Researcher: The surface this antibody Fv covers is formed by two helix ends and the adjoining loops and strands, on the photolyase/cryptochrome alpha/beta domain of Cryptochrome DASH from Natronomonas pharaonis.

The target is: DTAVVWFRDDLRVTDNPTLADAVAAAETVIPVYTFDPDRYTESEYGPPKTGGHRAVFRRQAVADLRASLRDRGGDLLVRSGRPATVVPELAQRAGADAVYAQTKPATEERRRAADVASALDDAGIALRQRWTHTL

The starting design is: VH: QVQLVQSGAEVKKPGASVKVSCKASGYTFTEYSINWMRQAPGQGLEWMGWIKAYSGKPKYADKFQGRVTFTLDTSISTAYMELSRLRSDDTAVYYCARRLLLFGPLAYWGQGTLVTVSS VL: DVVMTQSPLSLPVTLGQPASISCRSSQSLLNPFGNNLLHWYLQKPGQSPQLLIYKASYRASGVPDRFSGSGSGTDFTLKISRVEAEDVGVYYCMQDAHSPRTFGQGTKLEIK

The predicted pose of the binder on its target:
Amino acid sequence: DTAVVWFRDDLRVTDNPTLADAVAAAETVIPVYTFDPDRYTESEYGPPKTGGHRAVFRRQAVADLRASLRDRGGDLLVRSGRPATVVPELAQRAGADAVYAQTKPATEERRRAADVASALDDAGIALRQRWTHTL
Amino acid sequence: QVQLVQSGAEVKKPGASVKVSCKASGYTFTEYSINWMRQAPGQGLEWMGWIKAYSGKPKYADKFQGRVTFTLDTSISTAYMELSRLRSDDTAVYYCARRLLLFGPLAYWGQGTLVTVSS
Amino acid sequence: DVVMTQSPLSLPVTLGQPASISCRSSQSLLNPFGNNLLHWYLQKPGQSPQLLIYKASYRASGVPDRFSGSGSGTDFTLKISRVEAEDVGVYYCMQDAHSPRTFGQGTKLEIK
């Protein structure tokens, strides 16, 4: 059994239902984060001189996550690329039974998840999603 | 400290079943899987499978599928391995073990339980 | 199943002399992170297996520095720089990269 954990905004090991589900379900867990370069042209990431603080905090959070996973005997694959390209390729190469990810409600994030789910479905791999901090 | 304490030795006849217990202490039981191995006399180690203490989901090596059952009693932090339709070649020391960390190698082993199957 | 082949199976050694044990796997043990998921255990007489080396080269806590591991992919070696009396037992390699997890046949180290 192999599970891929696609980290999105839930960049933590503790109190992480997505990670917990994957660890509970699979003997081998492969955490991955991908920086989507297409997002640097949008205001949600901000231009470097006016809104670059979010991108800096994001890079630090990913580094902290990797350290936390390494402290627990694991690791984090860090990639650059669109999730719909990176995640299915990794899942197929690893022989994963499923990919686990946080559910994110924003329209654009739901579209990203749908694109990943579609590519995974073409390979016979399930995308399993959990709400984080829901009511 | 992390400890796994197993039930005592058993003598069984062919065709019977055996249930070995593995009581855990020194950590949060539901956070780690329990792995089961066996070692026939004078032989090497053989992995039988694991059970995830959080979910109760087991995984069995194909060789044992259909004859072995892993269960839990989380209220007393105990895992169980039951092997049915015993044969003389099931004579072995049976071990439970836990990983060093959430990921990582098997590092904490029970003391072993000898199961002897003889007619 | 991934076959783990140890050599030698029997290893008589004079106290204070070095010892070397080989473990070969039928498939690569590298994971996507580049770690070799090969572990070494010592089973002393009458005891449970004890972890010595994990991920090919990392010593477990409390293991003396005379023990070292090396290798990558399919070929791995455990070395003891100076064998002491407490090193007697059976050494096993174990692969943790593929299901089912599998062990080598064991190498019995004894003092001659």
């Amino acid at each position: 059994d192999t599970a891929v954990v696609w980290f999105r905004d839930d960049l933590r090991v503790t109190d992480n239902p997505t990670l917990a589900d994957a660890v509970a379900a699979a003997e081998t867990v492969i955490p991955v984060y991908t920086f989507d370069p297409d997002r640097y042209t949008e205001s949600e990431y901000g231009p470097p001189k006016t809104g670059g603080h979010r991108a800096v905090f994001r890079r630090q959070a990913v580094a902290d996550l990797r350290a936390s996973l390494r402290d627990r005997g694991g690791d984090l694959l860090v990639r650059s690329g669109r999730p719909a390209t990176v995640v299915p390729e990794l899942a197929q190469r690893a022989g994963a039974d499923a990919v686990y990810a946080q559910t994110k409600p924003a329209t654009e994030e739901r579209r990203r998840a749908a694109d990943v789910a579609s590519a995974l479905d073409d390979a016979g791999i399930a995308l399993r999603q959990r709400w984080t901090h829901t009511l | 400290q992390v400890q796994l304490v197993q039930s005592g030795a058993e003598v069984k006849k062919p065709g019977a079943s055996v249930k070995v217990s593995c009581k855990a202490s020194g950590y949060t039981f539901t956070e780690y899987s329990i792995n089961w191995m066996r070692q026939a006399p004078g032989q090497g180690l053989e992995w039988m499978g694991w059970i995830k203490a959080y979910s109760g989901k087991p995984k069995y090596a194909d060789k044992f599928q259909g004859r072995v059952t892993f269960t839990l009693d989380t209220s007393i932090s105990t895992a169980y391995m039951e092997l049915s339709r015993l044969r003389s070649d099931d004579t072995a020391v049976y071990y439970c073990a836990r990983r060093l960390l959430l990921f990582g190698p098997l590092a904490y082993w029970g003391q072993g339980t000898l199961v002897t199957v003889s007619s | 199943d991934v076959v783990m082949t140890q050599s030698p199976l029997s290893l008589p050694v004079t106290l204070g002399q070095p010892a070397s044990i080989s473990c070969r796997s039928s498939q690569s043990l590298l994971n996507p992170f580049g770690n070799n998921l090969l572990h070494w255990y010592l089973q002393k007489p009458g005891q449970s297996p004890q972890l010595l080396i994990y991920k090919a080269s990392y010593r477990a806590s409390g293991v003396p520095d005379r023990f070292s591991g090396s290798g990558s992919g399919t070929d791995f070696t455990l070395k003891i720089s100076r064998v002491e009396a407490e090193d007697v037992g059976v050494y096993y390699c174990m692969q943790d990269a593929h299901s089912p997890r599998t062990f080598g046949q064991g190498t019995k180290l004894e003092i001659k």

Modeller: All structures and binding effects here come from computational prediction, not laboratory measurement. Binder residues are marked heavy or light, and unmarked ones are the target's. Numbering runs sequentially along each chain. Each step mutates the incumbent, the best design so far, and is judged against it.

Researcher: What's heavy S55Y/L102W with light N35E likely to do to binding?

Modeller: Likely diminish it. Heavy L102 rests against V23 and R72, while heavy S55 grazes A24 and light N35 grazes D75. Tryptophan may crowd its site, or glutamate repel D75, but the variant has no reliable pose to check.

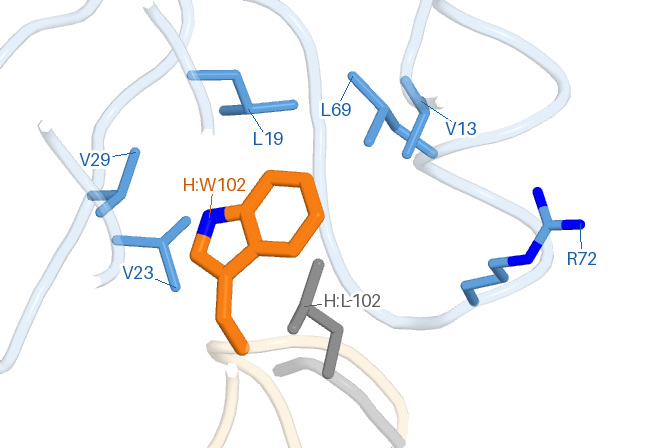
Heavy L102W near V23 and R72, with the old side chain gray, the new one orange and target residues blue. The close-ups each come from a single predicted structure, whose polar contacts are dashed; a bond that most other predictions lack is treated as absent in the text.

Researcher: Is heavy L102D with light F33L worth synthesizing for tighter binding?

Modeller: No, it is predicted to bind worse. Light F33 covers I30, D75, L76 and L77. The new arrangement is uncertain, but leucine may cover less, and aspartate would bring charge beside nonpolar V23.

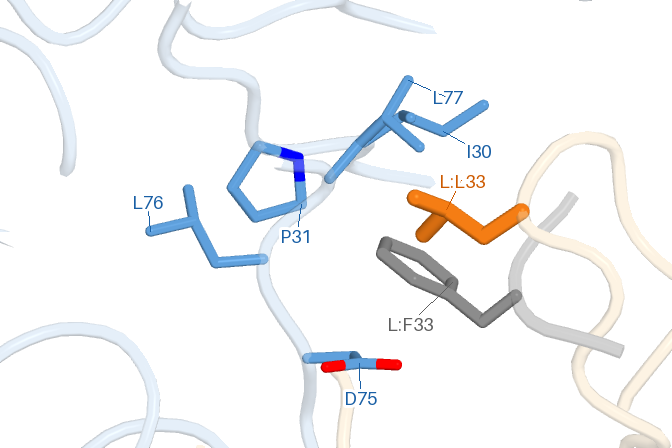
Light F33L beside I30, D75, L76 and L77.

Researcher: Estimate whether heavy L102N with light P32I/R101H improves, impairs or maintains binding.

Modeller: Likely impairs. Besides replacing the leucine against V23, this changes light P32, which touches I30, and light R101, which forms a salt bridge with E27. No dependable structure emerges, so the blame cannot be divided.

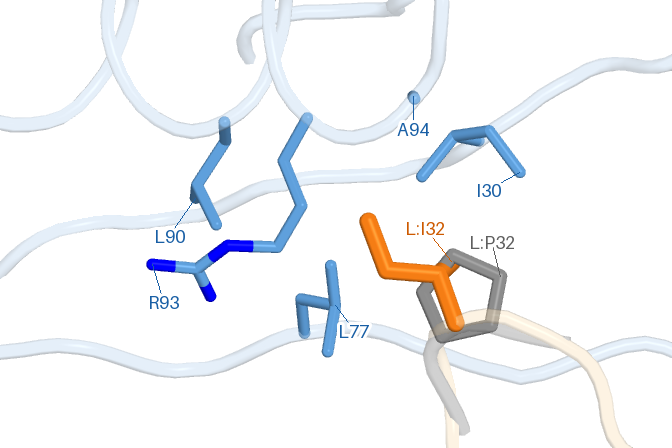
Light P32I near I30 and L77.

Researcher: Does heavy N35R/S55I make this a weaker binder?

Modeller: Stronger, in fact, by prediction, so it becomes the incumbent. Heavy I55 packs against A24, which serine only brushes, and heavy R35 just reaches E27, where asparagine has no steady contact. Heavy W50 and heavy K52 lose hydrogen bonds, but packing grows elsewhere. Nonpolar cover for the alanine and positive charge near the glutamate could both help.

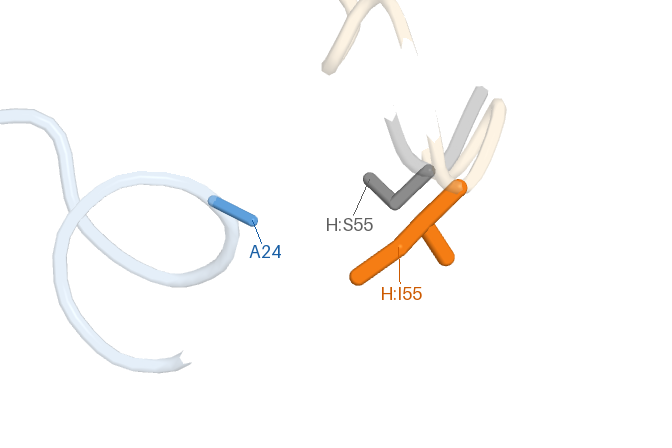
Heavy S55I beside A24.

Researcher: Is the binder worse than the incumbent after light R101Y?

Modeller: Yes, it is expected to bind worse. The arginine lies along E27, hydrogen bonding to its backbone and to T28. Tyrosine merely grazes E27, and those lost bonds probably outweigh the contacts gained by the heavy chain.

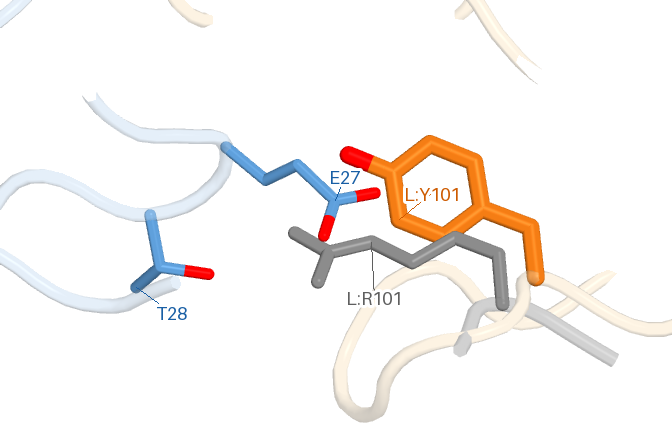
Light R101Y beside E27 and T28.

Researcher: What's heavy R99D with light P32W/F33N likely to do?

Modeller: Likely diminish binding greatly. Light P32 and light F33 cover the patch around I30, and heavy R99 skims E27. The variant cannot be placed reliably; losing the phenyl ring and putting an acid near E27 are both plausible causes.

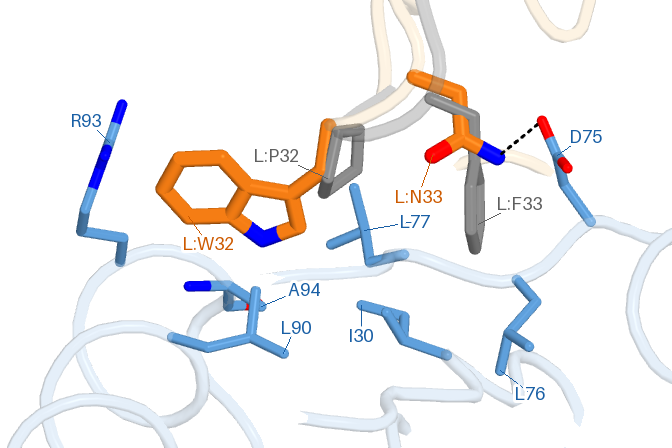
Light P32W/F33N near I30, D75, L76 and L77.

Researcher: Would heavy R99I alone be worth making?

Modeller: No, its predicted binding is far worse. The arginine's faint contact with E27 doesn't explain so large a loss, and no trustworthy pose results. Its charge may matter, or it may support the shape of the heavy CDR3 loop.

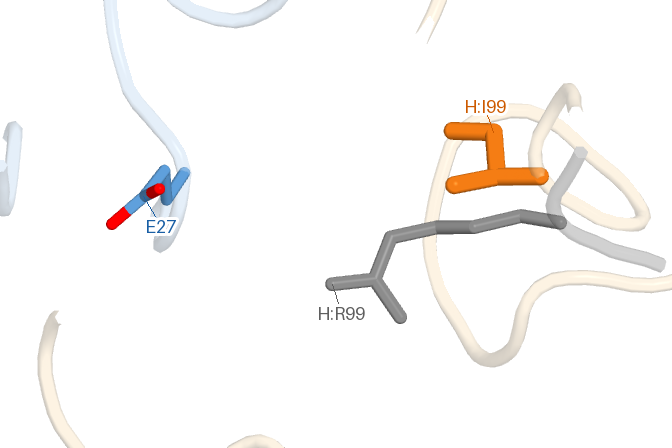
Heavy R99I near E27.

Researcher: Does heavy W50K/F103W with light F33Y improve, impair or maintain binding?

Modeller: It likely improves it, and all three carry forward. Where heavy W50 only packs, lysine forms a salt bridge with E27 and a hydrogen bond to the A26 backbone. Heavy W103 and light Y33 keep much of the phenylalanines' packing and add hydrogen bonds to the backbones of V29 and P31, respectively. Any of these could contribute.

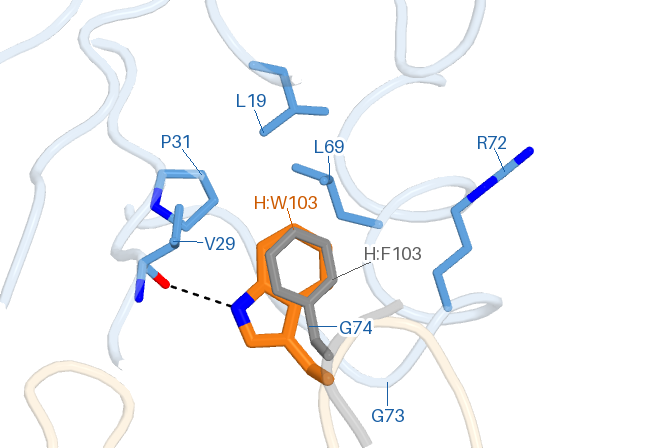
Heavy F103W among V29, P31, L69 and R72.

Researcher: Might heavy Y54I/W103D with light Y33L weaken the binder?

Modeller: Yes, it is modelled as much weaker. Heavy Y54 has no steady contact, but heavy W103 sits between V29, L69 and the R72 to G74 stretch, and light Y33 covers I30 and L77. With no convincing pose, I can only infer that losing these two rings, and burying an acid, is costly.

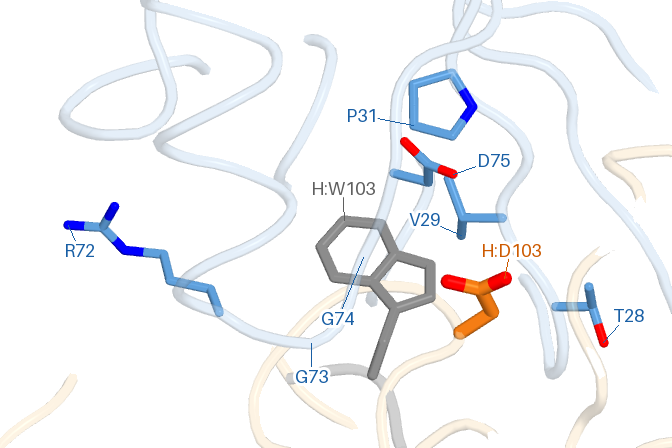
Heavy W103D near V29, P31, G73 and G74.

Researcher: Is heavy K50W/Y54R with light R101Y worse than the incumbent?

Modeller: Yes, far worse in the predictions. Heavy R54 gains a salt bridge with D21 but approaches like-charged R130. E27 loses its salt bridges to heavy K50 and heavy R35, although heavy W50 still packs there and light Y101 offers a hydrogen bond. Stripping positive partners from E27 seems a likely cause.

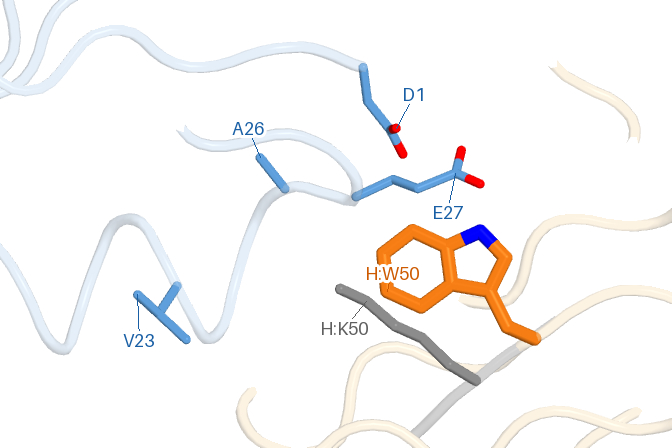
Heavy K50W beside V23, A26 and E27.

Researcher: What should heavy K52V do to binding?

Modeller: Likely enhance it, making this the incumbent. Both side chains touch A24, and heavy K50 loses its packing against E27, so the contacts don't explain the gain. Perhaps an uncharged neighbour suits the alanine better.

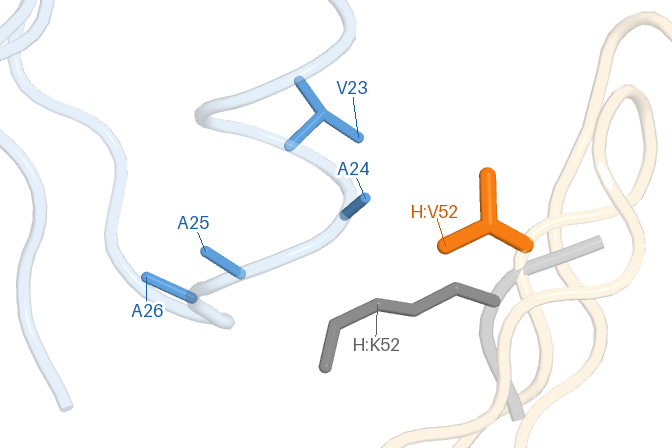
Heavy K52V beside V23, A24 and A25.

Researcher: For tighter binding, is heavy K57W/L101Y with light A97Q worth synthesizing?

Modeller: No, it probably binds far worse. Heavy L101 leans on R72, while heavy K57 and light A97 lightly brush A24 and T28, respectively. All three replacements are bulkier and may crowd the interface, though their placement is unresolved.

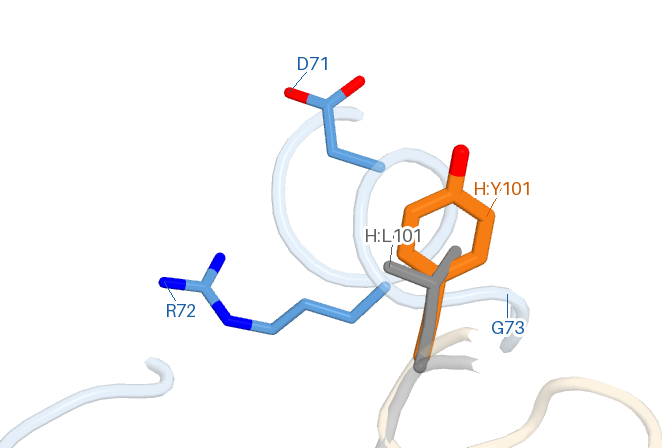
Heavy L101Y near D71, R72 and G73.

Researcher: What's your estimate for heavy K50M?

Modeller: It likely impairs binding. Lysine bonds to the V23 and A26 backbones and pairs with E27, whereas methionine only rests against E27. As the two are similar in length, this single mutation points to the charged amino group.

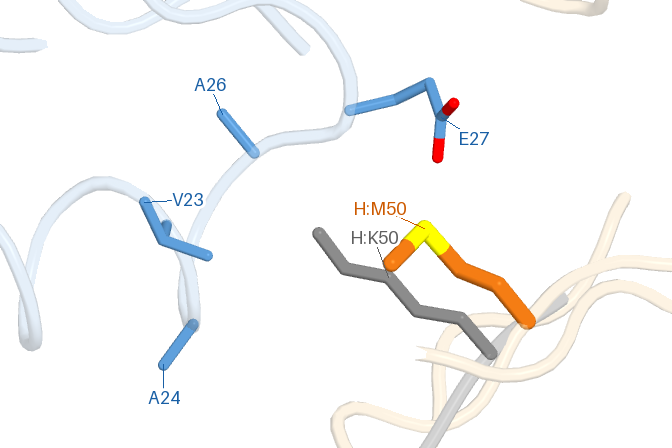
Heavy K50M beside V23, A26 and E27.

Researcher: I wonder whether heavy V52Y/W103F with light Y33F makes a weaker binder.

Modeller: No, it is computed to be stronger and becomes the incumbent. Heavy Y52 spreads over A20, V23 and A24, where valine reaches only A24, and heavy Y54 and heavy I55 now meet A20. The phenylalanines give up the bonds to V29 and P31 but still pack at their sites. Broader helix coverage may account for the gain, though nothing isolates it.

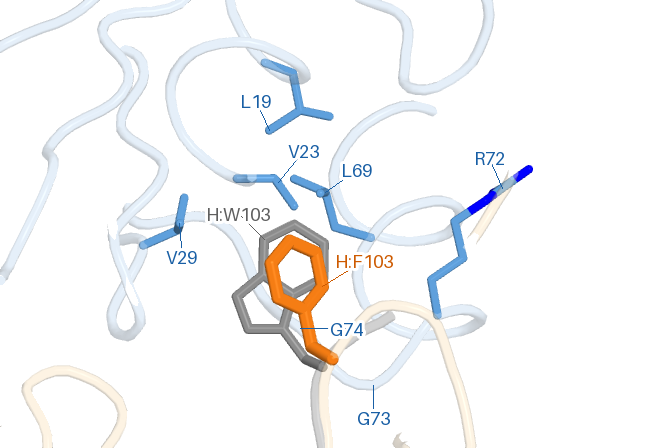
Heavy W103F among V23, V29, R72, G73 and G74.

Researcher: Is the binder worse after heavy R35N with light P32L?

Modeller: No, predicted binding is about the same, and the incumbent stays. Heavy N35 gives up the arginine's salt bridge with E27, while light L32 keeps L77 and trades I30 for A94. Either both mutations matter little or they offset each other.

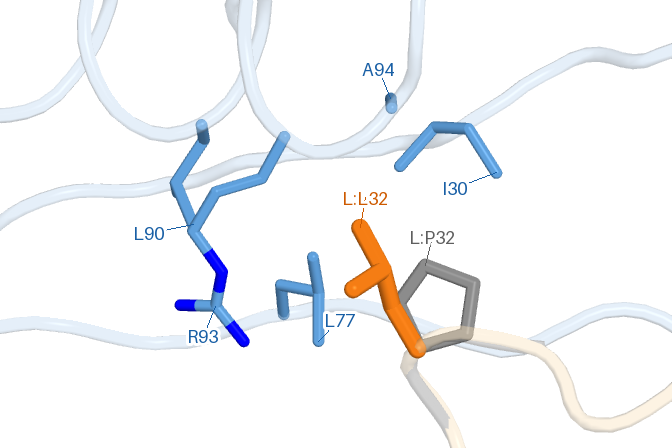
Light P32L near I30, L77 and A94.

Researcher: Which design is best overall?

Modeller: The one from step 14, predicted to bind far better than the start. Its net mutations are heavy N35R/W50K/K52Y/S55I.

Its sequence is: VH: QVQLVQSGAEVKKPGASVKVSCKASGYTFTEYSIRWMRQAPGQGLEWMGKIYAYIGKPKYADKFQGRVTFTLDTSISTAYMELSRLRSDDTAVYYCARRLLLFGPLAYWGQGTLVTVSS VL: DVVMTQSPLSLPVTLGQPASISCRSSQSLLNPFGNNLLHWYLQKPGQSPQLLIYKASYRASGVPDRFSGSGSGTDFTLKISRVEAEDVGVYYCMQDAHSPRTFGQGTKLEIK

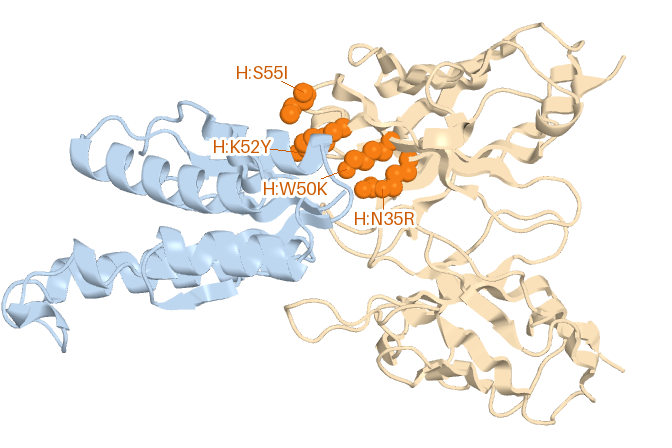
The whole final complex, target pale blue and binder pale orange, with side chains that differ from the start as orange spheres.

Researcher: What does this target want from a binder?

Modeller: The predictions favor positive, hydrogen-bonding side chains around E27. Single mutations support heavy K50, heavy R99 and light R101; the case for heavy R35 is less clear.

They also favor aromatic rings on two patches: phenylalanine or tryptophan at heavy 103, against V29, G73 and G74, and phenylalanine or tyrosine at light 33, against I30 and L77. The helix face from A20 to A24 appears to suit uncharged packing from heavy Y52 and heavy I55, while heavy L101 and heavy L102 cover R72.

They disfavor removing those three positive charges and, on evidence from combined mutations only, replacing either ring with a nonaromatic side chain or making those leucines polar or bulkier.